# Reading a minibinder's interface with a SnoaL-like protein

The surface this binder covers is a mixed one: the end of a helix, some neighbouring strands and a few loops on a SnoaL-like protein from Streptomyces, with charged side chains set among hydrophobic ones. The binder has 94 residues and meets this patch with its third and fourth helices. All structures and binding effects here are computed, not measured.

Target sequence: MADIDKLMERYSAVWNERDAGQRHDLAVELWAEDGVYVTGANEHRGIAAIEAAVTAAYDDFLSKGFGFHLASEVAAHHQGVKFTWHMTADGSDEPVSIGHEFLLLGEDGRITHDYQFMELMPGS

Starting binder: GKERLAALLEELYRLARKILRENPGLPPDVRRALESFVRGYEGFRRRYEADRGINVKRDAIFLMAFIAPALKYDSPQMREADRIYDRVRAEAKK

A model of the two together, with the target as the first chain:
Amino acid sequence: MADIDKLMERYSAVWNERDAGQRHDLAVELWAEDGVYVTGANEHRGIAAIEAAVTAAYDDFLSKGFGFHLASEVAAHHQGVKFTWHMTADGSDEPVSIGHEFLLLGEDGRITHDYQFMELMPGS
Amino acid sequence: GKERLAALLEELYRLARKILRENPGLPPDVRRALESFVRGYEGFRRRYEADRGINVKRDAIFLMAFIAPALKYDSPQMREADRIYDRVRAEAKK
Repeated sequence: MADIDKLMERYSAVWNERDAGQRHDLAVELWAEDGVYVTGANEHRGIAAIEAAVTAAYDDFLSKGFGFHLASEVAAHHQGVKFTWHMTADGSDEPVSIGHEFLLLGEDGRITHDYQFMELMPGS
Repeated sequence: GKERLAALLEELYRLARKILRENPGLPPDVRRALESFVRGYEGFRRRYEADRGINVKRDAIFLMAFIAPALKYDSPQMREADRIYDRVRAEAKK
């Protein structure tokens, strides 16, 4: 669990990082070079596409007064990691997005597959 | 209060509709965000006028999330929308 704690700390940081250079550094540290990040509508293959998705979350929401927060205990089995997260506005604990994430880790501890299952999303 | 927040949301709605009407070449994601906000506001307005146990602050926060992705588009009209958004954001915190 110690390595999982550090993973989750960095994972939370990348989605809340306002500095583009630091987002890049965190993304390269977190995801495998050929990693895959899968959302309901999109599949992002490779670190450049994943970093672009992280930057889009900043541009769309973090810059506009929202933040992303772990909302469950983290469940981990061997290379699989599962948790729930919320997006909330500053000054509110009401989630405007709720997502369930599954991460599959490679041998080096980087994320090879990141699957997002949305429970609640803006605009739908 | 809730009346001021509703008034700010209406101001933002009128501008969002104007932007959609006057800018046929908007990037698809910006257009979708504006459209989501417009439809969301119209649903909010119906509930607000019907006085059906509405939580104006909660609805405002959801409507903020709907329009937020559009605000990255840089134009004079969108910069005005961003200013109204900031007023909605500040009022919703109260």

In the starting model, binder helix 3 runs from the target's Glu94 and Val96, past Phe66, to Asp60, Phe61 and Lys64. Helix 4 reaches the target's Lys64 and Asp90. Each round mutates the template, meaning the best design so far, and is judged against it. Mutations always refer to the binder.

1. Say we engineer D82S into the binder: gain, loss or no real change in binding? A large predicted loss. Asp82, on helix 4, forms a salt bridge with the target's Lys64, whereas the short, neutral serine finds no steady partner. New contacts appear elsewhere, from binder Ser36 to target Gly123 and binder Ile61 to target Ala89, but apparently cannot make up for the missing charge pair.

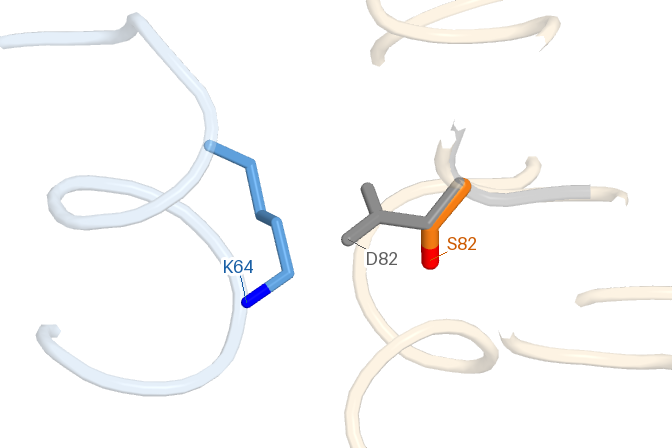
D82S beside target Lys64, with the old side chain in gray, the new one in orange and target residues in blue. Here and below, any dashes link polar atoms that lie close in one sampled model; the discussion ignores those that don't recur across predictions.

2. Does M64L confer improved recognition of the target? No, predicted recognition worsens sharply. Met64, on helix 3, rests against the target's Phe66, and with leucine the binder has no reliable placement. Both side chains are hydrophobic, so the longer, more flexible methionine may simply reach the ring more easily.

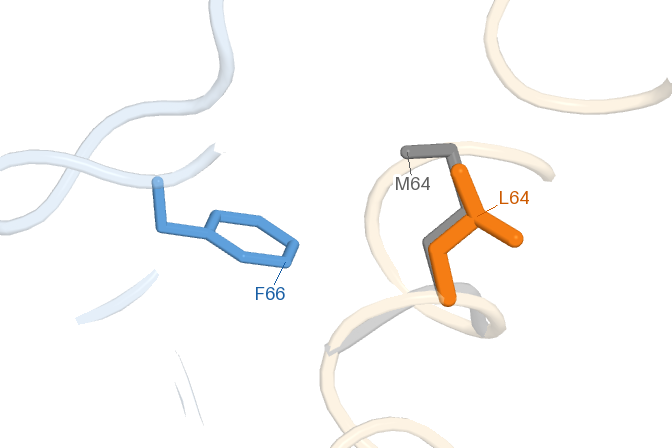
M64L overlaid on the template's pose, near target Phe66.

3. What is the verdict on R89F? Strongly detrimental, by prediction. Arg89, on helix 4, pairs with Asp90 in a target loop. Phenylalanine cannot form that salt bridge, and in this template the swap leaves no convincing model of the complex.

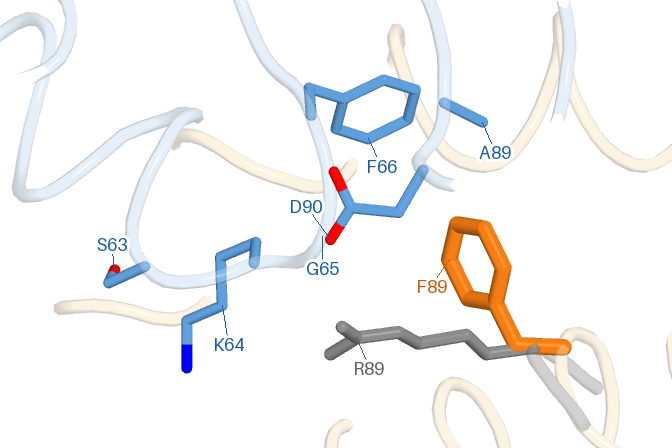
R89F with target Lys64, Gly65, Phe66, Ala89 and Asp90.

4. Is the Y85G variant predicted to bind more strongly? No, it appears to bind far more weakly. Tyr85, on helix 4, lies against the target's Lys64 and hydrogen-bonds to its backbone. Glycine can do neither and also tends to loosen helices, either of which could explain why the docking becomes uncertain.

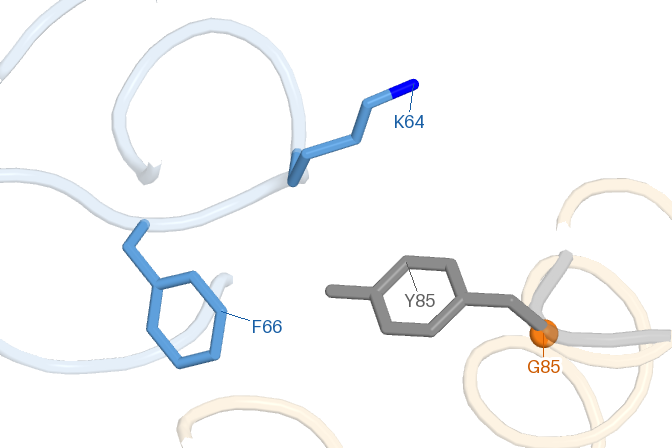
Y85G overlaid on the template's pose, near target Lys64 and Phe66.

5. Suppose we introduce F62Y/M64L/Y85F: does binding rise, fall or hold? It is predicted to fall. On helix 3, Tyr62 keeps Phe62's contact with the target's Val96 but drops the one with Glu94, and Leu64 only grazes the target's Phe66. Phe85 still leans on the target's Lys64 but lacks the hydroxyl for the backbone hydrogen bond, which binder Arg89 now makes instead. Each mutated site gives something up, so none can be singled out.

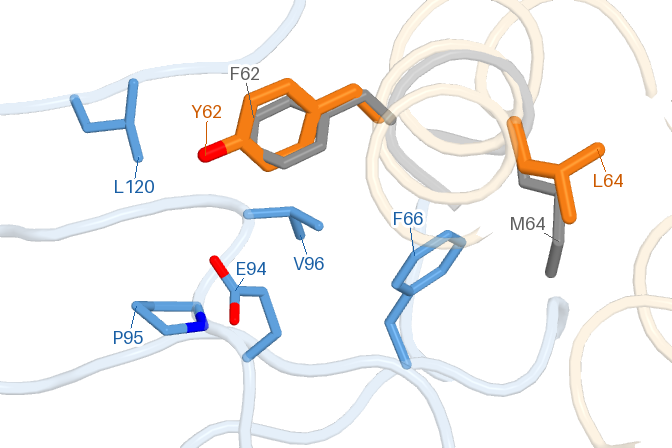
F62Y and M64L with target Phe66, Glu94 and Val96.

6. Does F62D/A68Y/K93G improve recognition? No, it is modelled as much worse, with no dependable pose. Asp62 puts a negative charge where phenylalanine touched the target's Glu94 and Val96. Tyr68 adds bulk where helix 3 sits close to the target's Phe61 and Lys64, and Gly93 removes the helix 4 side chain that touched Asp90. Any of these could contribute.

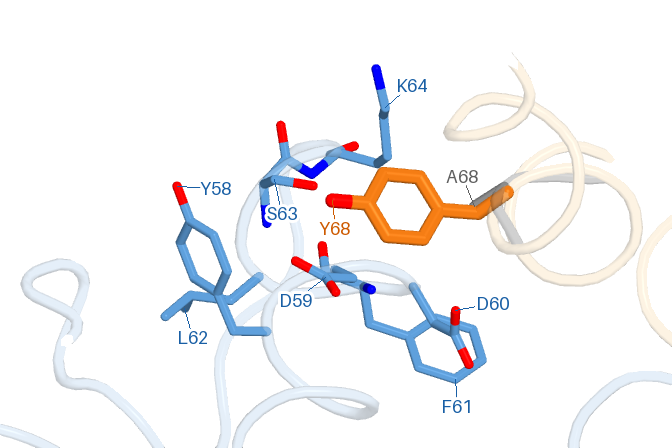
A68Y overlaid on the template's pose, near target Asp60, Phe61 and Lys64.

7. And the verdict on F62H/L71F/R89F? Beneficial, the prediction says, and this variant becomes the template. His62 keeps the packing against the target's Glu94 and Val96 and adds a hydrogen bond to Glu94, suiting a spot that is part polar and part greasy. Phe71, on helix 3, takes over leucine's contact with the target's Lys64. Phe89 trades the Asp90 salt bridge for packing on the target's Gly65 and Ala89, whose small size leaves room for a ring. R89F alone fared badly in round 3, so its effect evidently depends on its companions.

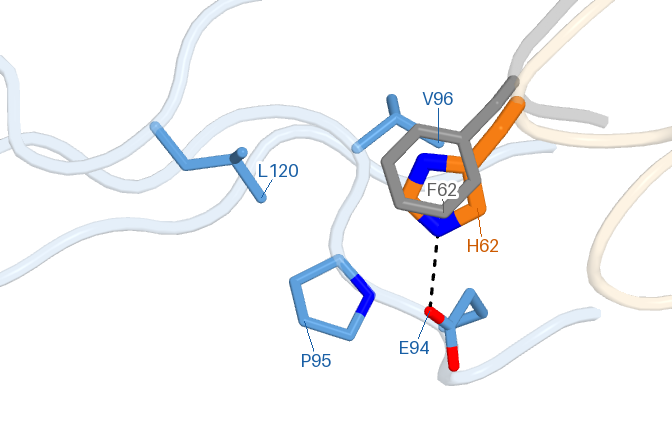
F62H with target Glu94, Pro95, Val96 and Leu120.

8. Is A68L/F71L/K93G expected to tighten binding? No, it appears to weaken it greatly. The binder adopts a different pose: Leu68 lies against the target's Ala75, His77, Gly80 and Phe102 instead of Phe61 and Lys64, and Leu71 moves from Lys64 to His77. Gly93 has no lasting contact, where lysine had brushed Asp90. The new contacts suggest a binder displaced from its site, though we cannot tell which mutation is responsible.

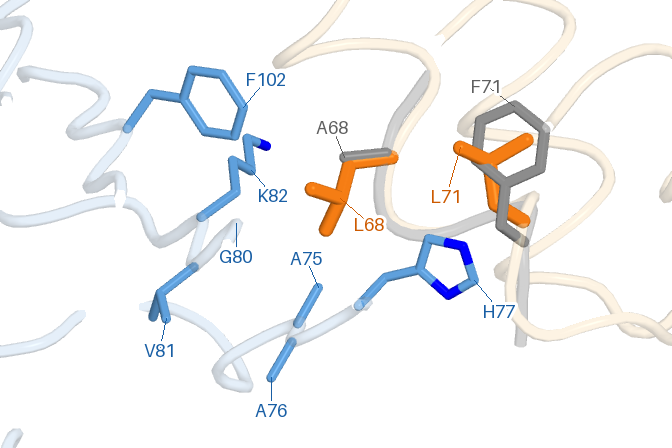
A68L and F71L with the two binders superimposed, near target Ala75, His77, Gly80 and Phe102.

9. Say we build in H62L/P69T/F89K: gain, loss or little change? A heavy computed loss, with no trustworthy pose. Leu62 cannot hydrogen-bond to the target's Glu94. Thr69 replaces the helix 3 proline that fits against the target's Asp60 and Phe61, and Lys89 puts a flexible, charged chain where a ring covered Gly65 and Ala89. Their separate effects are unresolved.

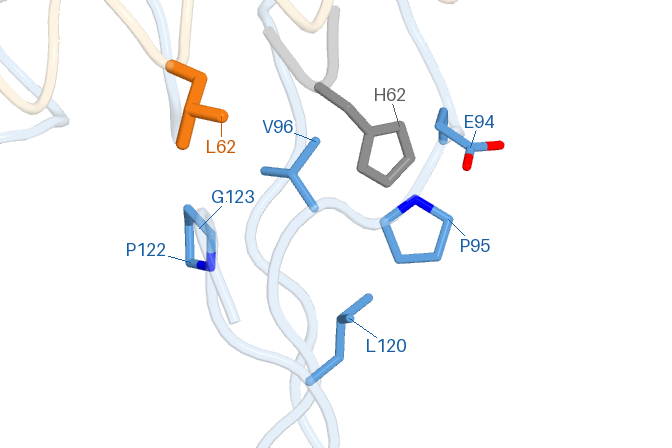
H62L overlaid on the template's pose, near target Glu94 and Val96.

10. Does F71L on its own improve recognition of the target? No, predicted recognition drops steeply, and the binder no longer settles into a clear pose. Leucine touched the target's Lys64 in the starting design, but alongside His62 and Phe89 it does not suffice. A broad ring probably supports the lysine's hydrocarbon stem better. This reversal isolates Phe71 as a necessary part of the round 7 combination.

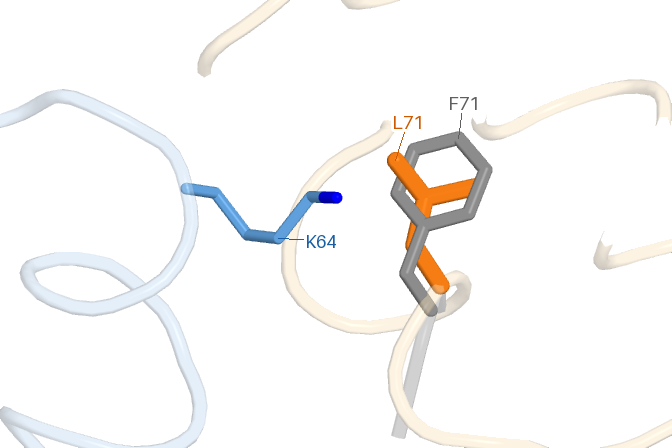
F71L overlaid on the template's pose, near target Lys64.

11. What is the verdict on A68E/Y85F/F89Y? Highly detrimental in the prediction, which yields no credible complex. Glu68 brings size and charge to the close contact with the target's Phe61 and Lys64. Phe85 gives up the hydrogen bond to the Lys64 backbone, while Tyr89 adds a hydroxyl to the ring over Gly65 and Ala89. The blame cannot be divided among them.

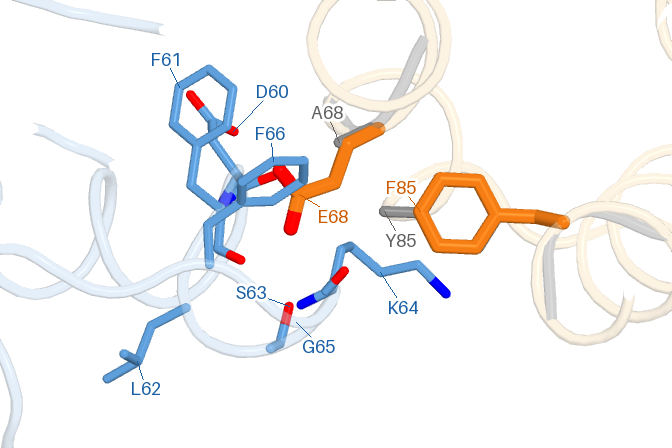
A68E and Y85F overlaid on the template's pose, near target Phe61, Lys64 and Gly65.

12. Is the F71Q variant predicted to bind more strongly? No, it appears much weaker. Glutamine still touches the target's Lys64, but binder Asp82 loses its salt bridge to that lysine. His62 also stops packing on the target's Glu94 and Ala65 leaves Pro122, although Phe89 picks up the target's Phe66. The ring at 71 may therefore help seat the whole interface.

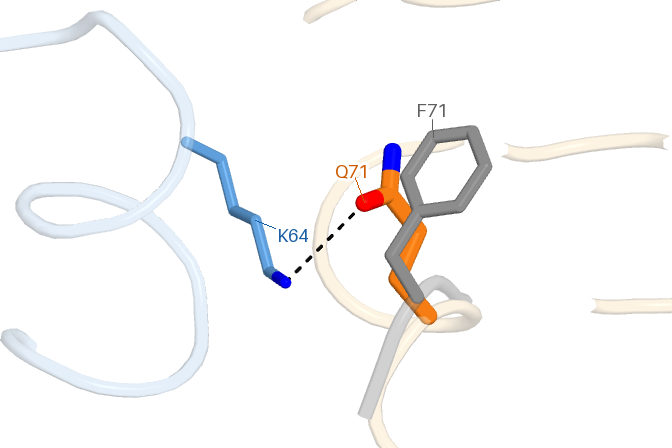
F71Q beside target Lys64.

13. If we put F89D into the binder, is binding gained, lost or unchanged? The model points to a large loss. Phenylalanine covered the target's Gly65 and Ala89, while aspartate holds on to nothing. It offers little nonpolar surface, and its charge may be repelled by the target's nearby Asp90.

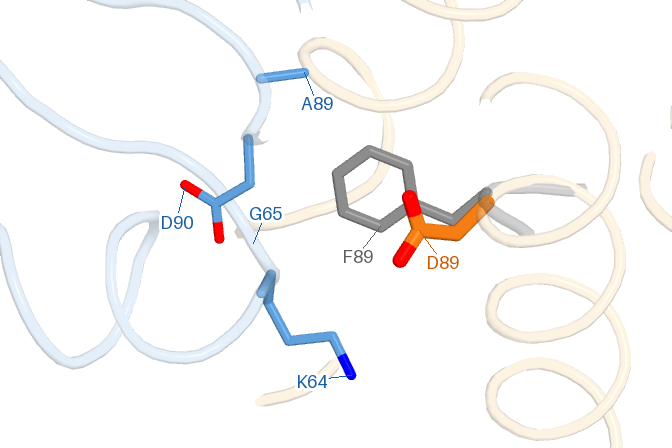
F89D with target Lys64, Gly65, Ala89 and Asp90.

14. Does A68Y confer better recognition? No, it is predicted to be far poorer, and the binder's position becomes uncertain. Ala68 tucks its methyl group against the target's Phe61 and Lys64, where a tyrosine probably has no room. That fits the poor showing of the combinations carrying leucine, glutamate or tyrosine here.

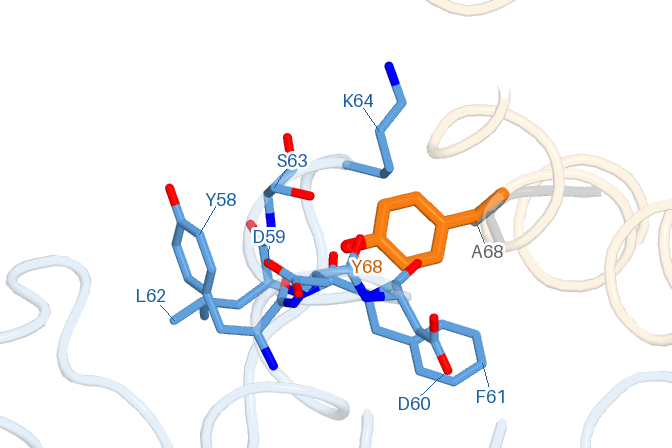
A68Y overlaid on the template's pose, near target Asp60, Phe61 and Lys64.

15. The verdict on K93E? Severely detrimental, as computed. Lys93 makes only glancing contact with the target's Asp90, yet with glutamate the binder changes pose and position 93 has no stable partner. So slight a contact hardly explains the result, though repulsion between the two acids is plausible.

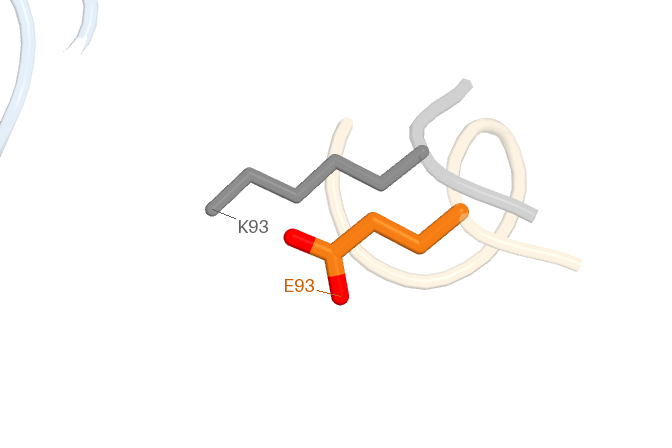
K93E with the two binders superimposed and no target residue close enough to draw.

16. Is the F66R variant expected to bind more strongly? Yes, it appears to, and it becomes the template. The binder's Phe66, on helix 3, lay against Pro122 and Gly123 near the target's C-terminus. Arginine keeps only the Gly123 contact, while binder Phe89 gains one with Asp90. A polar side chain may suit this edge of the site, but no new salt bridge appears, and the contacts do not fully explain the gain.

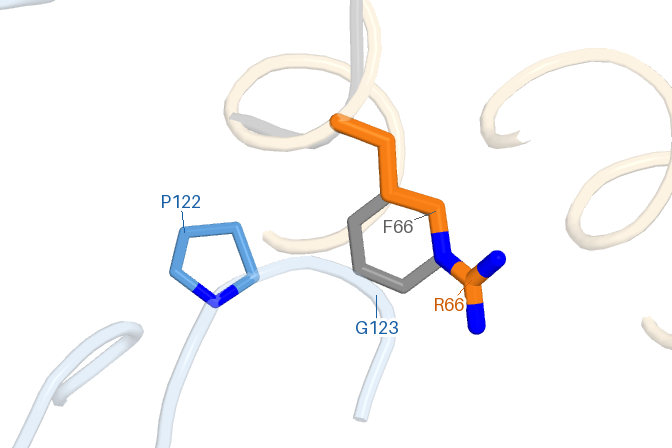
F66R with target Pro122 and Gly123.

17. Say we engineer A68L/K72Y/Y85W into the binder: gain, loss or no real change? A large predicted loss, with no well-defined pose. Leu68 enlarges the side chain facing the target's Phe61 and Lys64. Tyr72 removes helix 3's salt bridge to Asp60, and Trp85 replaces the tyrosine that hydrogen-bonds to the Lys64 backbone with a bulkier ring. Crowding and lost polar contacts may both matter.

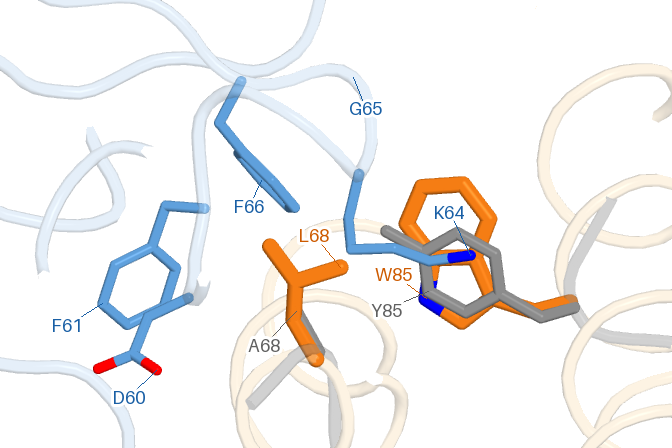
A68L and Y85W overlaid on the template's pose, near target Phe61, Lys64 and Phe66.

The best design is the round 16 template, carrying F62H/F66R/L71F/R89F. It is predicted to bind far better than the starting design, with a confidently modelled interface.

Final binder: GKERLAALLEELYRLARKILRENPGLPPDVRRALESFVRGYEGFRRRYEADRGINVKRDAIHLMARIAPAFKYDSPQMREADRIYDRVFAEAKK

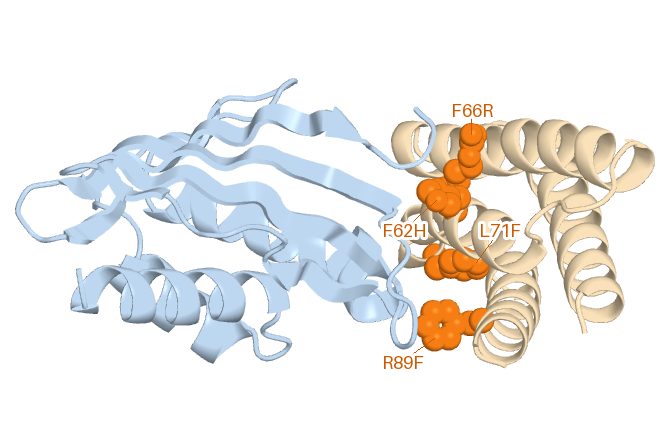
The final complex, with the target in pale blue, the binder in pale orange and side chains that differ from the start as orange spheres.

What does this target want from a binder? Above all, the predictions favor surrounding its Lys64: an aromatic ring at binder position 71, an aspartate at 82 for the salt bridge, and a tyrosine at 85 for packing and the backbone hydrogen bond. Beside them, they favor a small alanine at 68.

They also favor phenylalanine at 89, over the target's Gly65 and Ala89, but only in company, here with Phe71 and His62, which hydrogen-bonds to the target's Glu94. Arginine is preferred to phenylalanine at 66. The best model retains binder Arg58 and Lys72 opposite the target's Glu94 and Asp60, with Ala65 and Pro69 packed against the hydrophobic stretch between them, although none of these four was tested alone.

The changes the predictions disfavor are bulk at binder position 68, leucine in place of Met64, acids at 89 or 93 near the target's Asp90, and removal of the side chains that hold the target's Lys64.